Q: What is the target, and where does the binder sit?

A: It is an intracellular proteinase inhibitor BsuPI domain-containing protein from the Terrabacteria group. The site is an exposed strand edge and its neighboring residues.

Q: Here is the target: MSSCQITTAQQEMARGLTFRFDKPEMEVERIAVYPYPDLTRLWVRVQLTSFATPVNIEMTCFDPEGQVVADMLLVEWREPYISLTMHLKKPPQPDAEYTLQVQVERAGKPLAVGEHIFPLTFIDPNQE

And the starting 64-residue minibinder: GYIIIYAPSEEKGKKAAIEYRRRYRDRKDRFIPDGGLVVFVRTPDGRRFYMDENNELVELPPPQ

Predicted starting complex, target first:
């Protein structure tokens, strides 16, 4: 049975490049988007790397033509898990390809960005 | 277009709204439709605001 911790430590020692490597302070670890049945609302779930100092988070949804159809800014956010509803401001294009972009910054310094491409489709979790 | 800003206080929401409005005015590379920008602010206590043309927050009534 192998351990990922042992493998990571061996890789860092084998490189011998620095006194120590710092991993990125912030990543957008997961983005999930669940359109509502009316296709005008999106249930958005985002997991960020845990952090001690609050961050600013901007979430922007683009339609298939690249136009912004929803935008939301979370100021001095303290929770690494986000679960919020975004409202589309243009008529939905069912089954079309939309993009959610998540940008994280602090004091004007960019920390992380993530993107998630999804079809604007409702999938009923109770449908057989 | 419009944006919803969640901020820990009215004052911090106003500051963020002014900065976003300035960024929007100065840059059109975000594919935001022409027709102006409406800025909303929400605080953790459930209060909601919009930003008027003079960069002042005007409180909206609570939703029913």

How do they meet?

A: All structures and binding outcomes here are computed, not measured. The binder's first strand pairs with the target, Ile4 and Tyr6 making backbone hydrogen bonds along target Leu73 to Val75. From the binder's helix, Lys12, Tyr20, Arg23 and Arg30 reach the acidic target residues Glu58, Asp71 and Glu76. Each mutant is compared with the parent, the best design so far.

Q: Would Y20F+R30S tighten or loosen the grip on the target?

A: Loosen it greatly, in the prediction, with no reliable placement remaining. The swaps remove the binder hydroxyl that bonds to target Asp71 and the charge bridging to target Glu58 and Asp71. Their effects can't be separated.

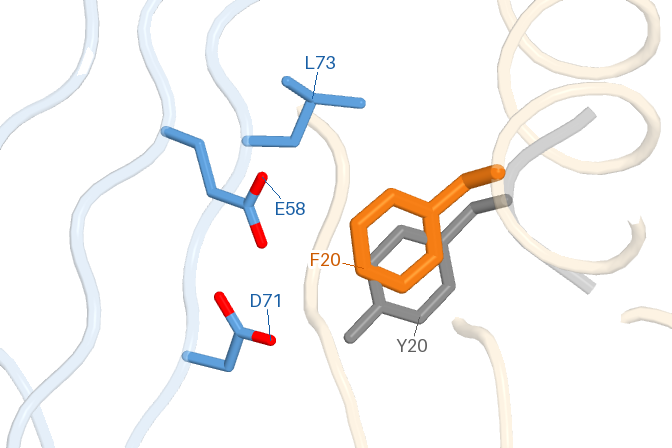
Y20F near target Glu58, Asp71 and Leu73, with the old side chain gray, the new one orange and target residues blue. Each close-up shows one of several predicted models, with close polar atoms joined by dashes; the description keeps to bonds found in a majority of the models.

Q: I'm worried Y2F+I5V might wreck binding. Should I be?

A: Yes, binding is predicted to worsen. Binder Phe2 rests against target Lys89, which tyrosine only grazes, and binder Ala16 gains target Val75. Binder Val5 still meets target Leu73, but may cover it less well than the larger isoleucine.

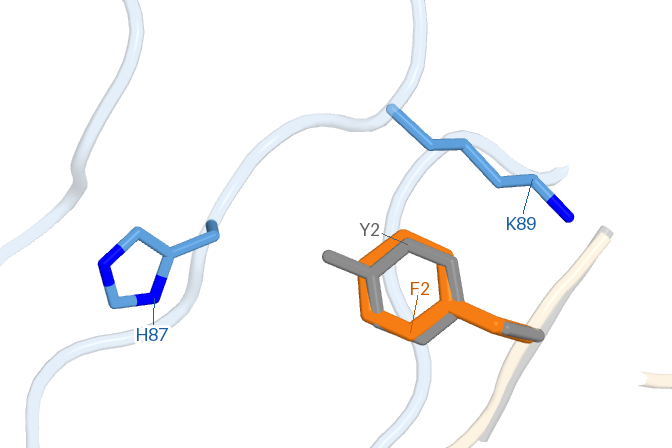
Y2F near target His87 and Lys89.

Q: Rank I3V+K12Q+G35S against the parent: which binds more strongly?

A: The parent is expected to. Binder Val3 keeps target Asp71 but loses Met72, while neutral Gln12 gives up the salt bridge to target Glu76. Binder position 35 makes no lasting contact either way.

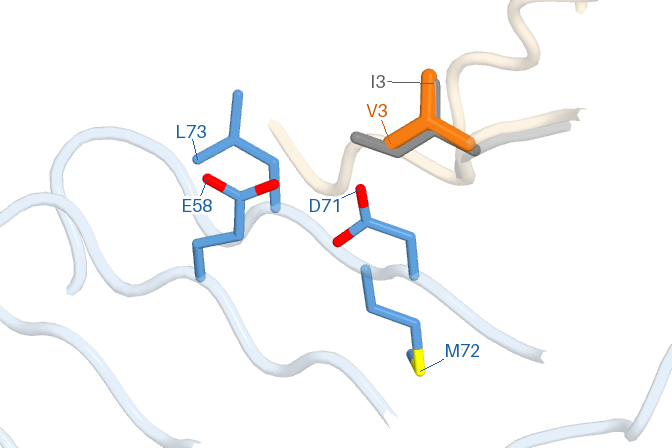
I3V near target Asp71, Met72 and Leu73.

Q: Would I5L+F31Y tighten or loosen the grip?

A: Loosen it sharply, with no dependable complex predicted. In the parent, binder Ile5 lies against target Leu73, and binder Phe31 only brushes target Gln67. Leucine may suit the strand less than beta-branched isoleucine, though that swap isn't isolated.

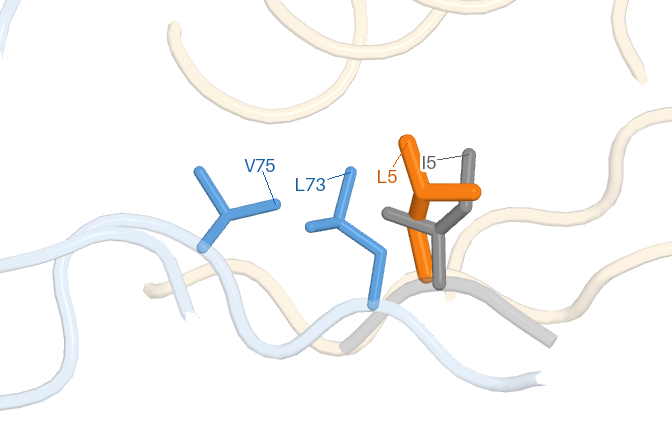
I5L near target Leu73 and Val75.

Q: Should I worry that Y6K+P8Q might wreck binding?

A: Yes, predicted binding is far worse, and the binder's position becomes uncertain. The parent's Tyr6 covers target Met72, Leu74 and Trp77, and its Pro8 meets target Val75 and Glu76. Flexible polar replacements probably suit this largely greasy surface poorly.

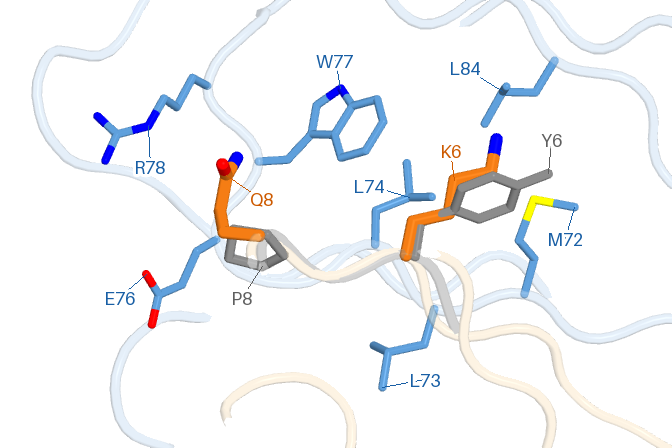
Y6K+P8Q laid onto the parent's pose, near target Met72, Leu74, Glu76 and Trp77.

Q: Which binds more strongly, R23F+F31L or the parent?

A: The parent, by a wide predicted margin. Binder Arg23's salt bridge to target Glu58 disappears, and neither new side chain holds onto the target. Binder Tyr20 picks up Glu58 instead, apparently without compensating.

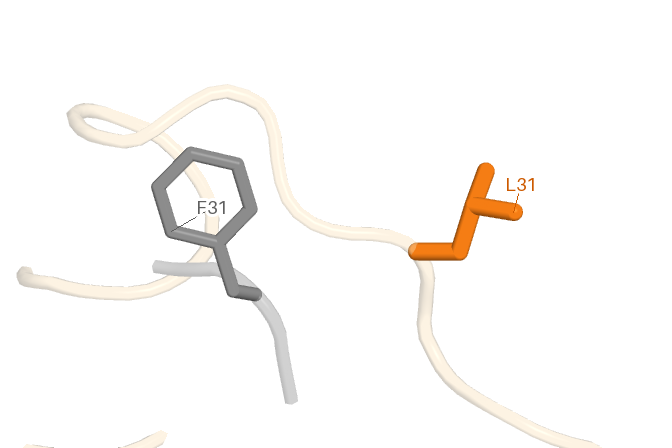
F31L, with the parent laid onto the new pose and no target residue close enough to draw.

Q: Would I4D+I18R+D29A tighten or loosen the grip?

A: Tighten it, the prediction says, so this becomes the parent. Binder Asp4 keeps the backbone bond to target Leu73 and adds one to Asp71; binder positions 18 and 29 have no stable contacts. Longer strand pairing may outweigh two losses: binder Ile3 leaves target Met72, and binder Arg23 leaves target Glu58.

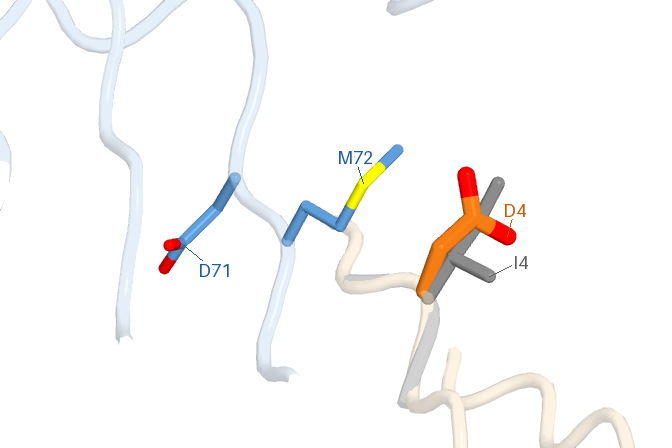
I4D near target Asp71 and Met72.

Q: I'm worried about D4G+A16L. Should I be?

A: Yes, binding is predicted to weaken. The binder sits differently, its Gly4 bonding to target Leu73 and Val75 instead of Asp71 and Leu73. Binder Leu16 loses alanine's faint contact with target Leu73 and Val75. Glycine's flexibility or leucine's bulk might shift the pairing.

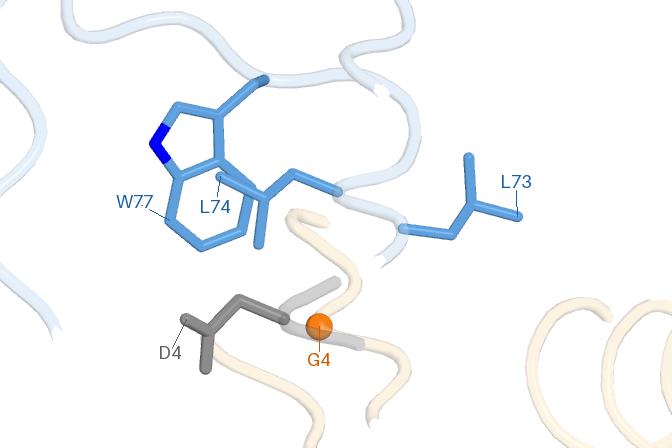
D4G, with the parent laid onto the new pose, near target Leu73, Leu74 and Trp77.

Q: How does Y2F+P8F rank against the parent?

A: The parent is modelled as far stronger. Binder Phe8 trades target Val75 and Glu76 for Trp77, while binder Phe2 adds target Val69 and Ala70 to Lys89. Contacts also appear elsewhere, so they don't readily explain the drop; proline's fit may matter.

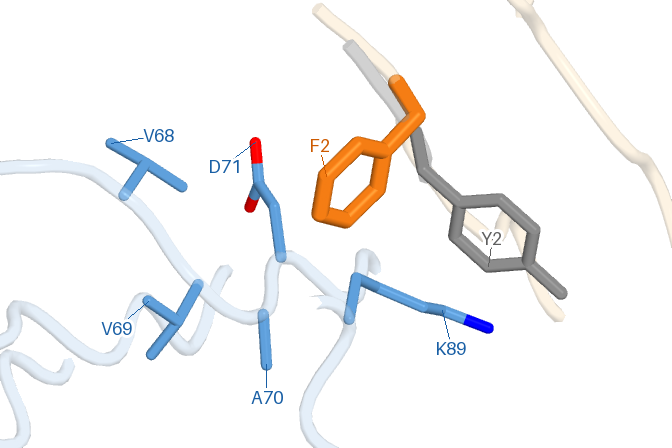
Y2F near target Val69, Ala70 and Lys89.

Q: Would Y2D+Y6F+A7S tighten or loosen the grip?

A: Loosen it greatly, as computed. Binder Phe6 and Ser7 preserve their predecessors' contacts, but Asp2 hardly reaches target Lys89, where tyrosine packs. Putting an acid near target Asp71 may also cost something.

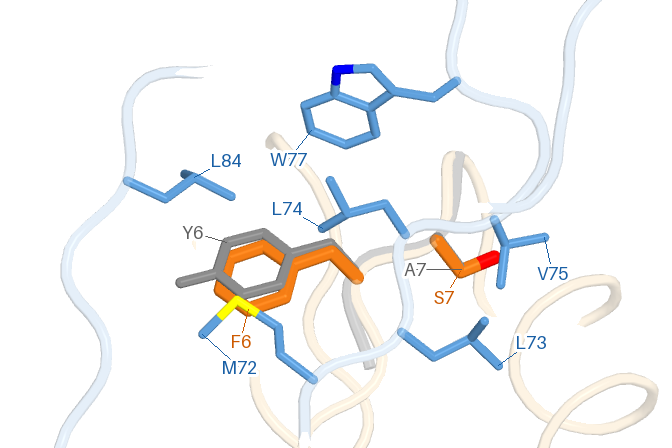
Y6F+A7S near target Met72, Leu74 and Val75.

Q: Might A7R+K12F+Y20F wreck binding?

A: Yes, it is predicted to be far worse, with no convincing arrangement. The swaps remove the binder groups bonding to target Glu76 and Asp71, and arginine may be too large where binder Ala7 nestles against target Val75.

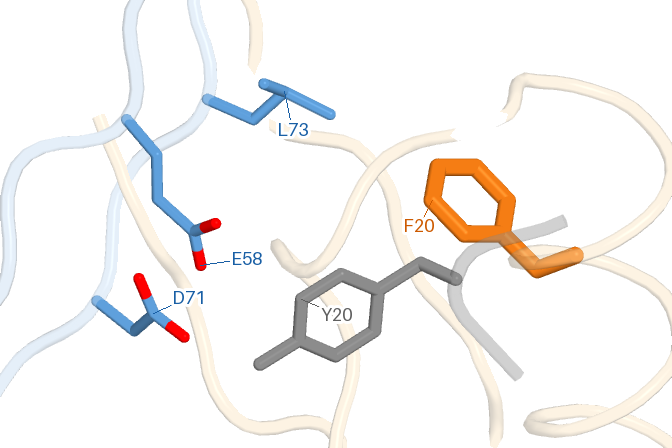
Y20F laid onto the parent's pose, near target Glu58, Asp71 and Leu73.

Q: Rank Y6I+P8E against the parent: which is stronger?

A: The parent, in the prediction. Binder Ile6 keeps tyrosine's contacts and adds target Trp77. Binder Glu8 forms a salt bridge with target Arg78, but loses proline's packing and approaches target Glu76, while binder Lys12 nears Arg78. Those like-charge pairs plausibly repel.

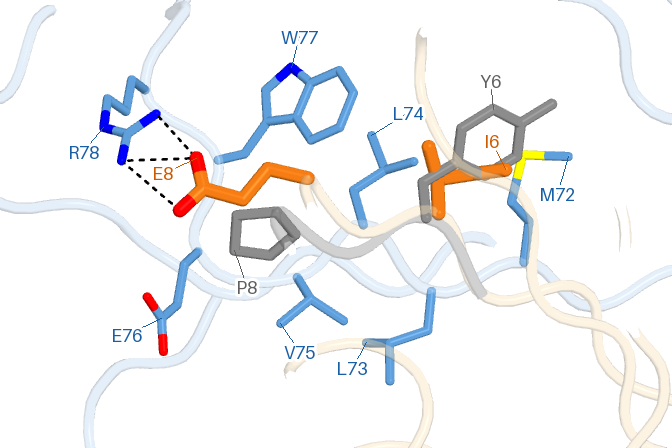
Y6I+P8E near target Leu74, Glu76, Trp77 and Arg78.

Q: Would Y2M+K12A tighten or loosen the grip?

A: Neither, likely: predicted binding is about equal, and the parent stays. Binder Met2 leans on target Lys89 as tyrosine does. Binder Ala12 loses the salt bridge to target Glu76, suggesting it is dispensable, unless methionine compensates.

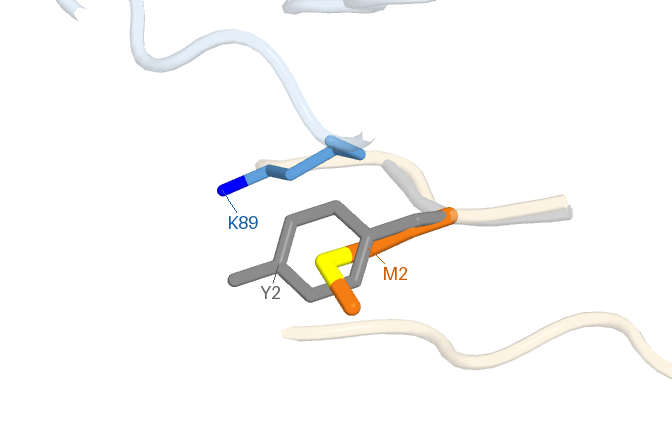
Y2M beside target Lys89.

Q: I'm worried Y2H+Y50K might hurt binding. Should I be?

A: No, it is expected to enhance it, and both swaps carry forward. Binder His2 still meets target Lys89, while position 50 remains off the interface. Binder Tyr20 settles against target Asp71 and binder Arg23 regains target Glu58, so the benefit may be indirect.

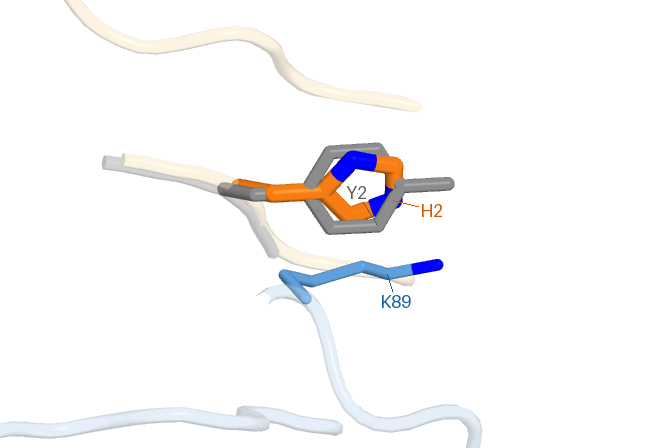
Y2H beside target Lys89.

Q: Which binds more strongly, H2Y+Y6I+P8D or this parent?

A: The parent, by a large computed margin. Binder Tyr2 keeps target Lys89 and binder Ile6 adds target Trp77, but Asp8 abandons proline's contacts with target Val75 and Glu76. Losing proline is again a suspect.

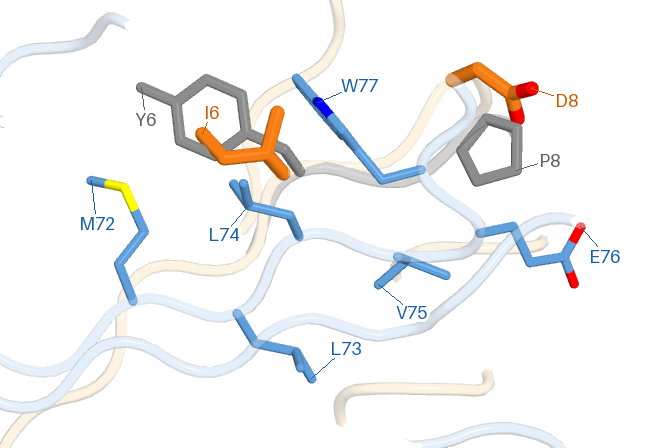
Y6I+P8D near target Leu74, Val75, Glu76 and Trp77.

Q: Would A7F+A16Y tighten or loosen the grip?

A: Loosen it severely, with no trustworthy placement predicted. Binder Ala7 sits against target Val75, and binder Ala16 skims target Leu73 and Val75. Two aromatic rings probably overcrowd that space.

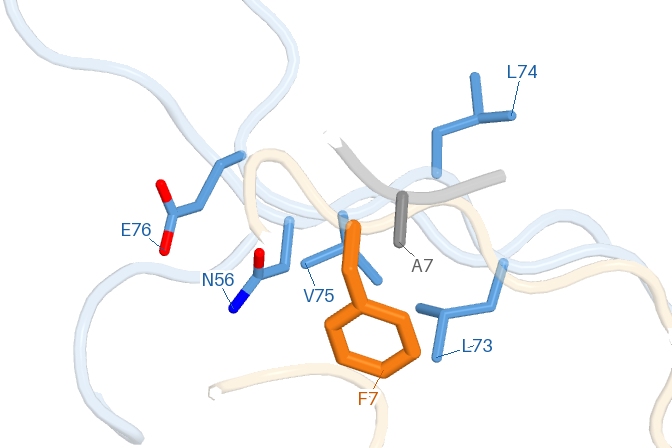
A7F laid onto the parent's pose, near target Asn56, Leu73 and Val75.

Q: Should I worry about Y20S+R42Y?

A: No, predicted binding improves, making this the parent. Binder Ser20 gives up tyrosine's hydrogen bond and packing with target Asp71 and only grazes Leu73. Binder position 42 has no persistent contact before or after. A new salt bridge from binder Asp4 to target Lys89 may help, but neither swap's own contacts explain the gain.

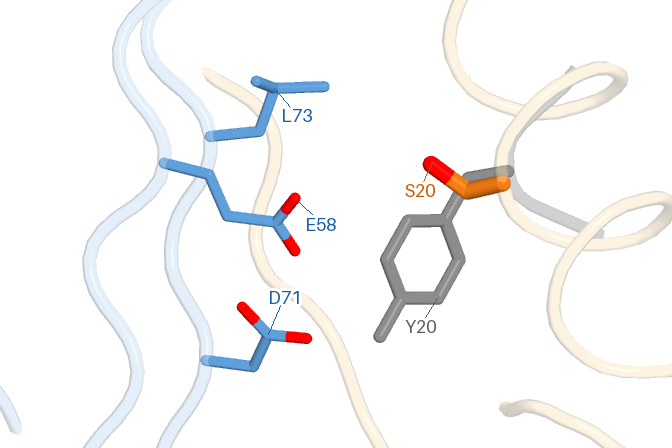
Y20S near target Glu58, Asp71 and Leu73.

Q: Which design is best overall?

A: The one carrying Y2H+I4D+I18R+Y20S+D29A+R42Y+Y50K. It has a confidently modelled interface and is predicted to bind far better than the start.

Its sequence is: GHIDIYAPSEEKGKKAARESRRRYRDRKARFIPDGGLVVFVYTPDGRRFKMDENNELVELPPPQ

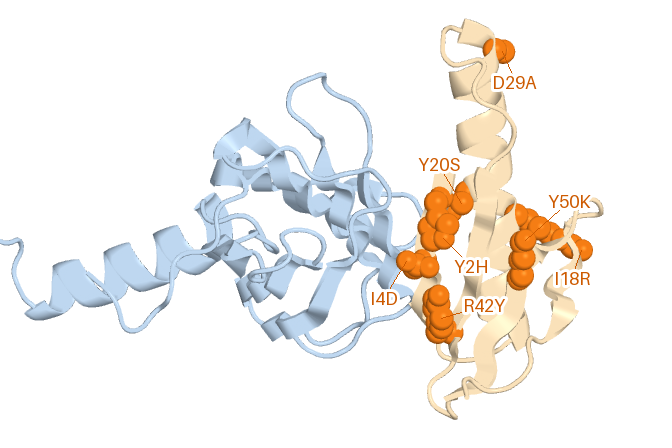
The final complex, with the target pale blue, the binder pale orange and side chains changed from the start as orange spheres.

Q: So what does this target want from a binder?

A: The predictions favor a paired strand, with binder Asp4 and Tyr6 bonding to the backbone of target Asp71, Leu73 and Val75. Along it, they favor binder Ile3 against target Asp71, Ile5 against target Leu73, and aromatic Tyr6 over target Met72 and Leu74. Small Ala7 and rigid Pro8 then fit against target Val75.

At the ends, binder His2 and acidic Asp4 suit target Lys89, while binder Lys12's bridge to target Glu76 looks optional. So does binder Tyr20, although both mutants with phenylalanine there fare badly.

The predictions disfavor bulk at binder positions 7 and 16, glycine at 4, and replacing Pro8, including with acids near target Glu76. Since every mutant combines swaps, these single-position preferences remain inferences.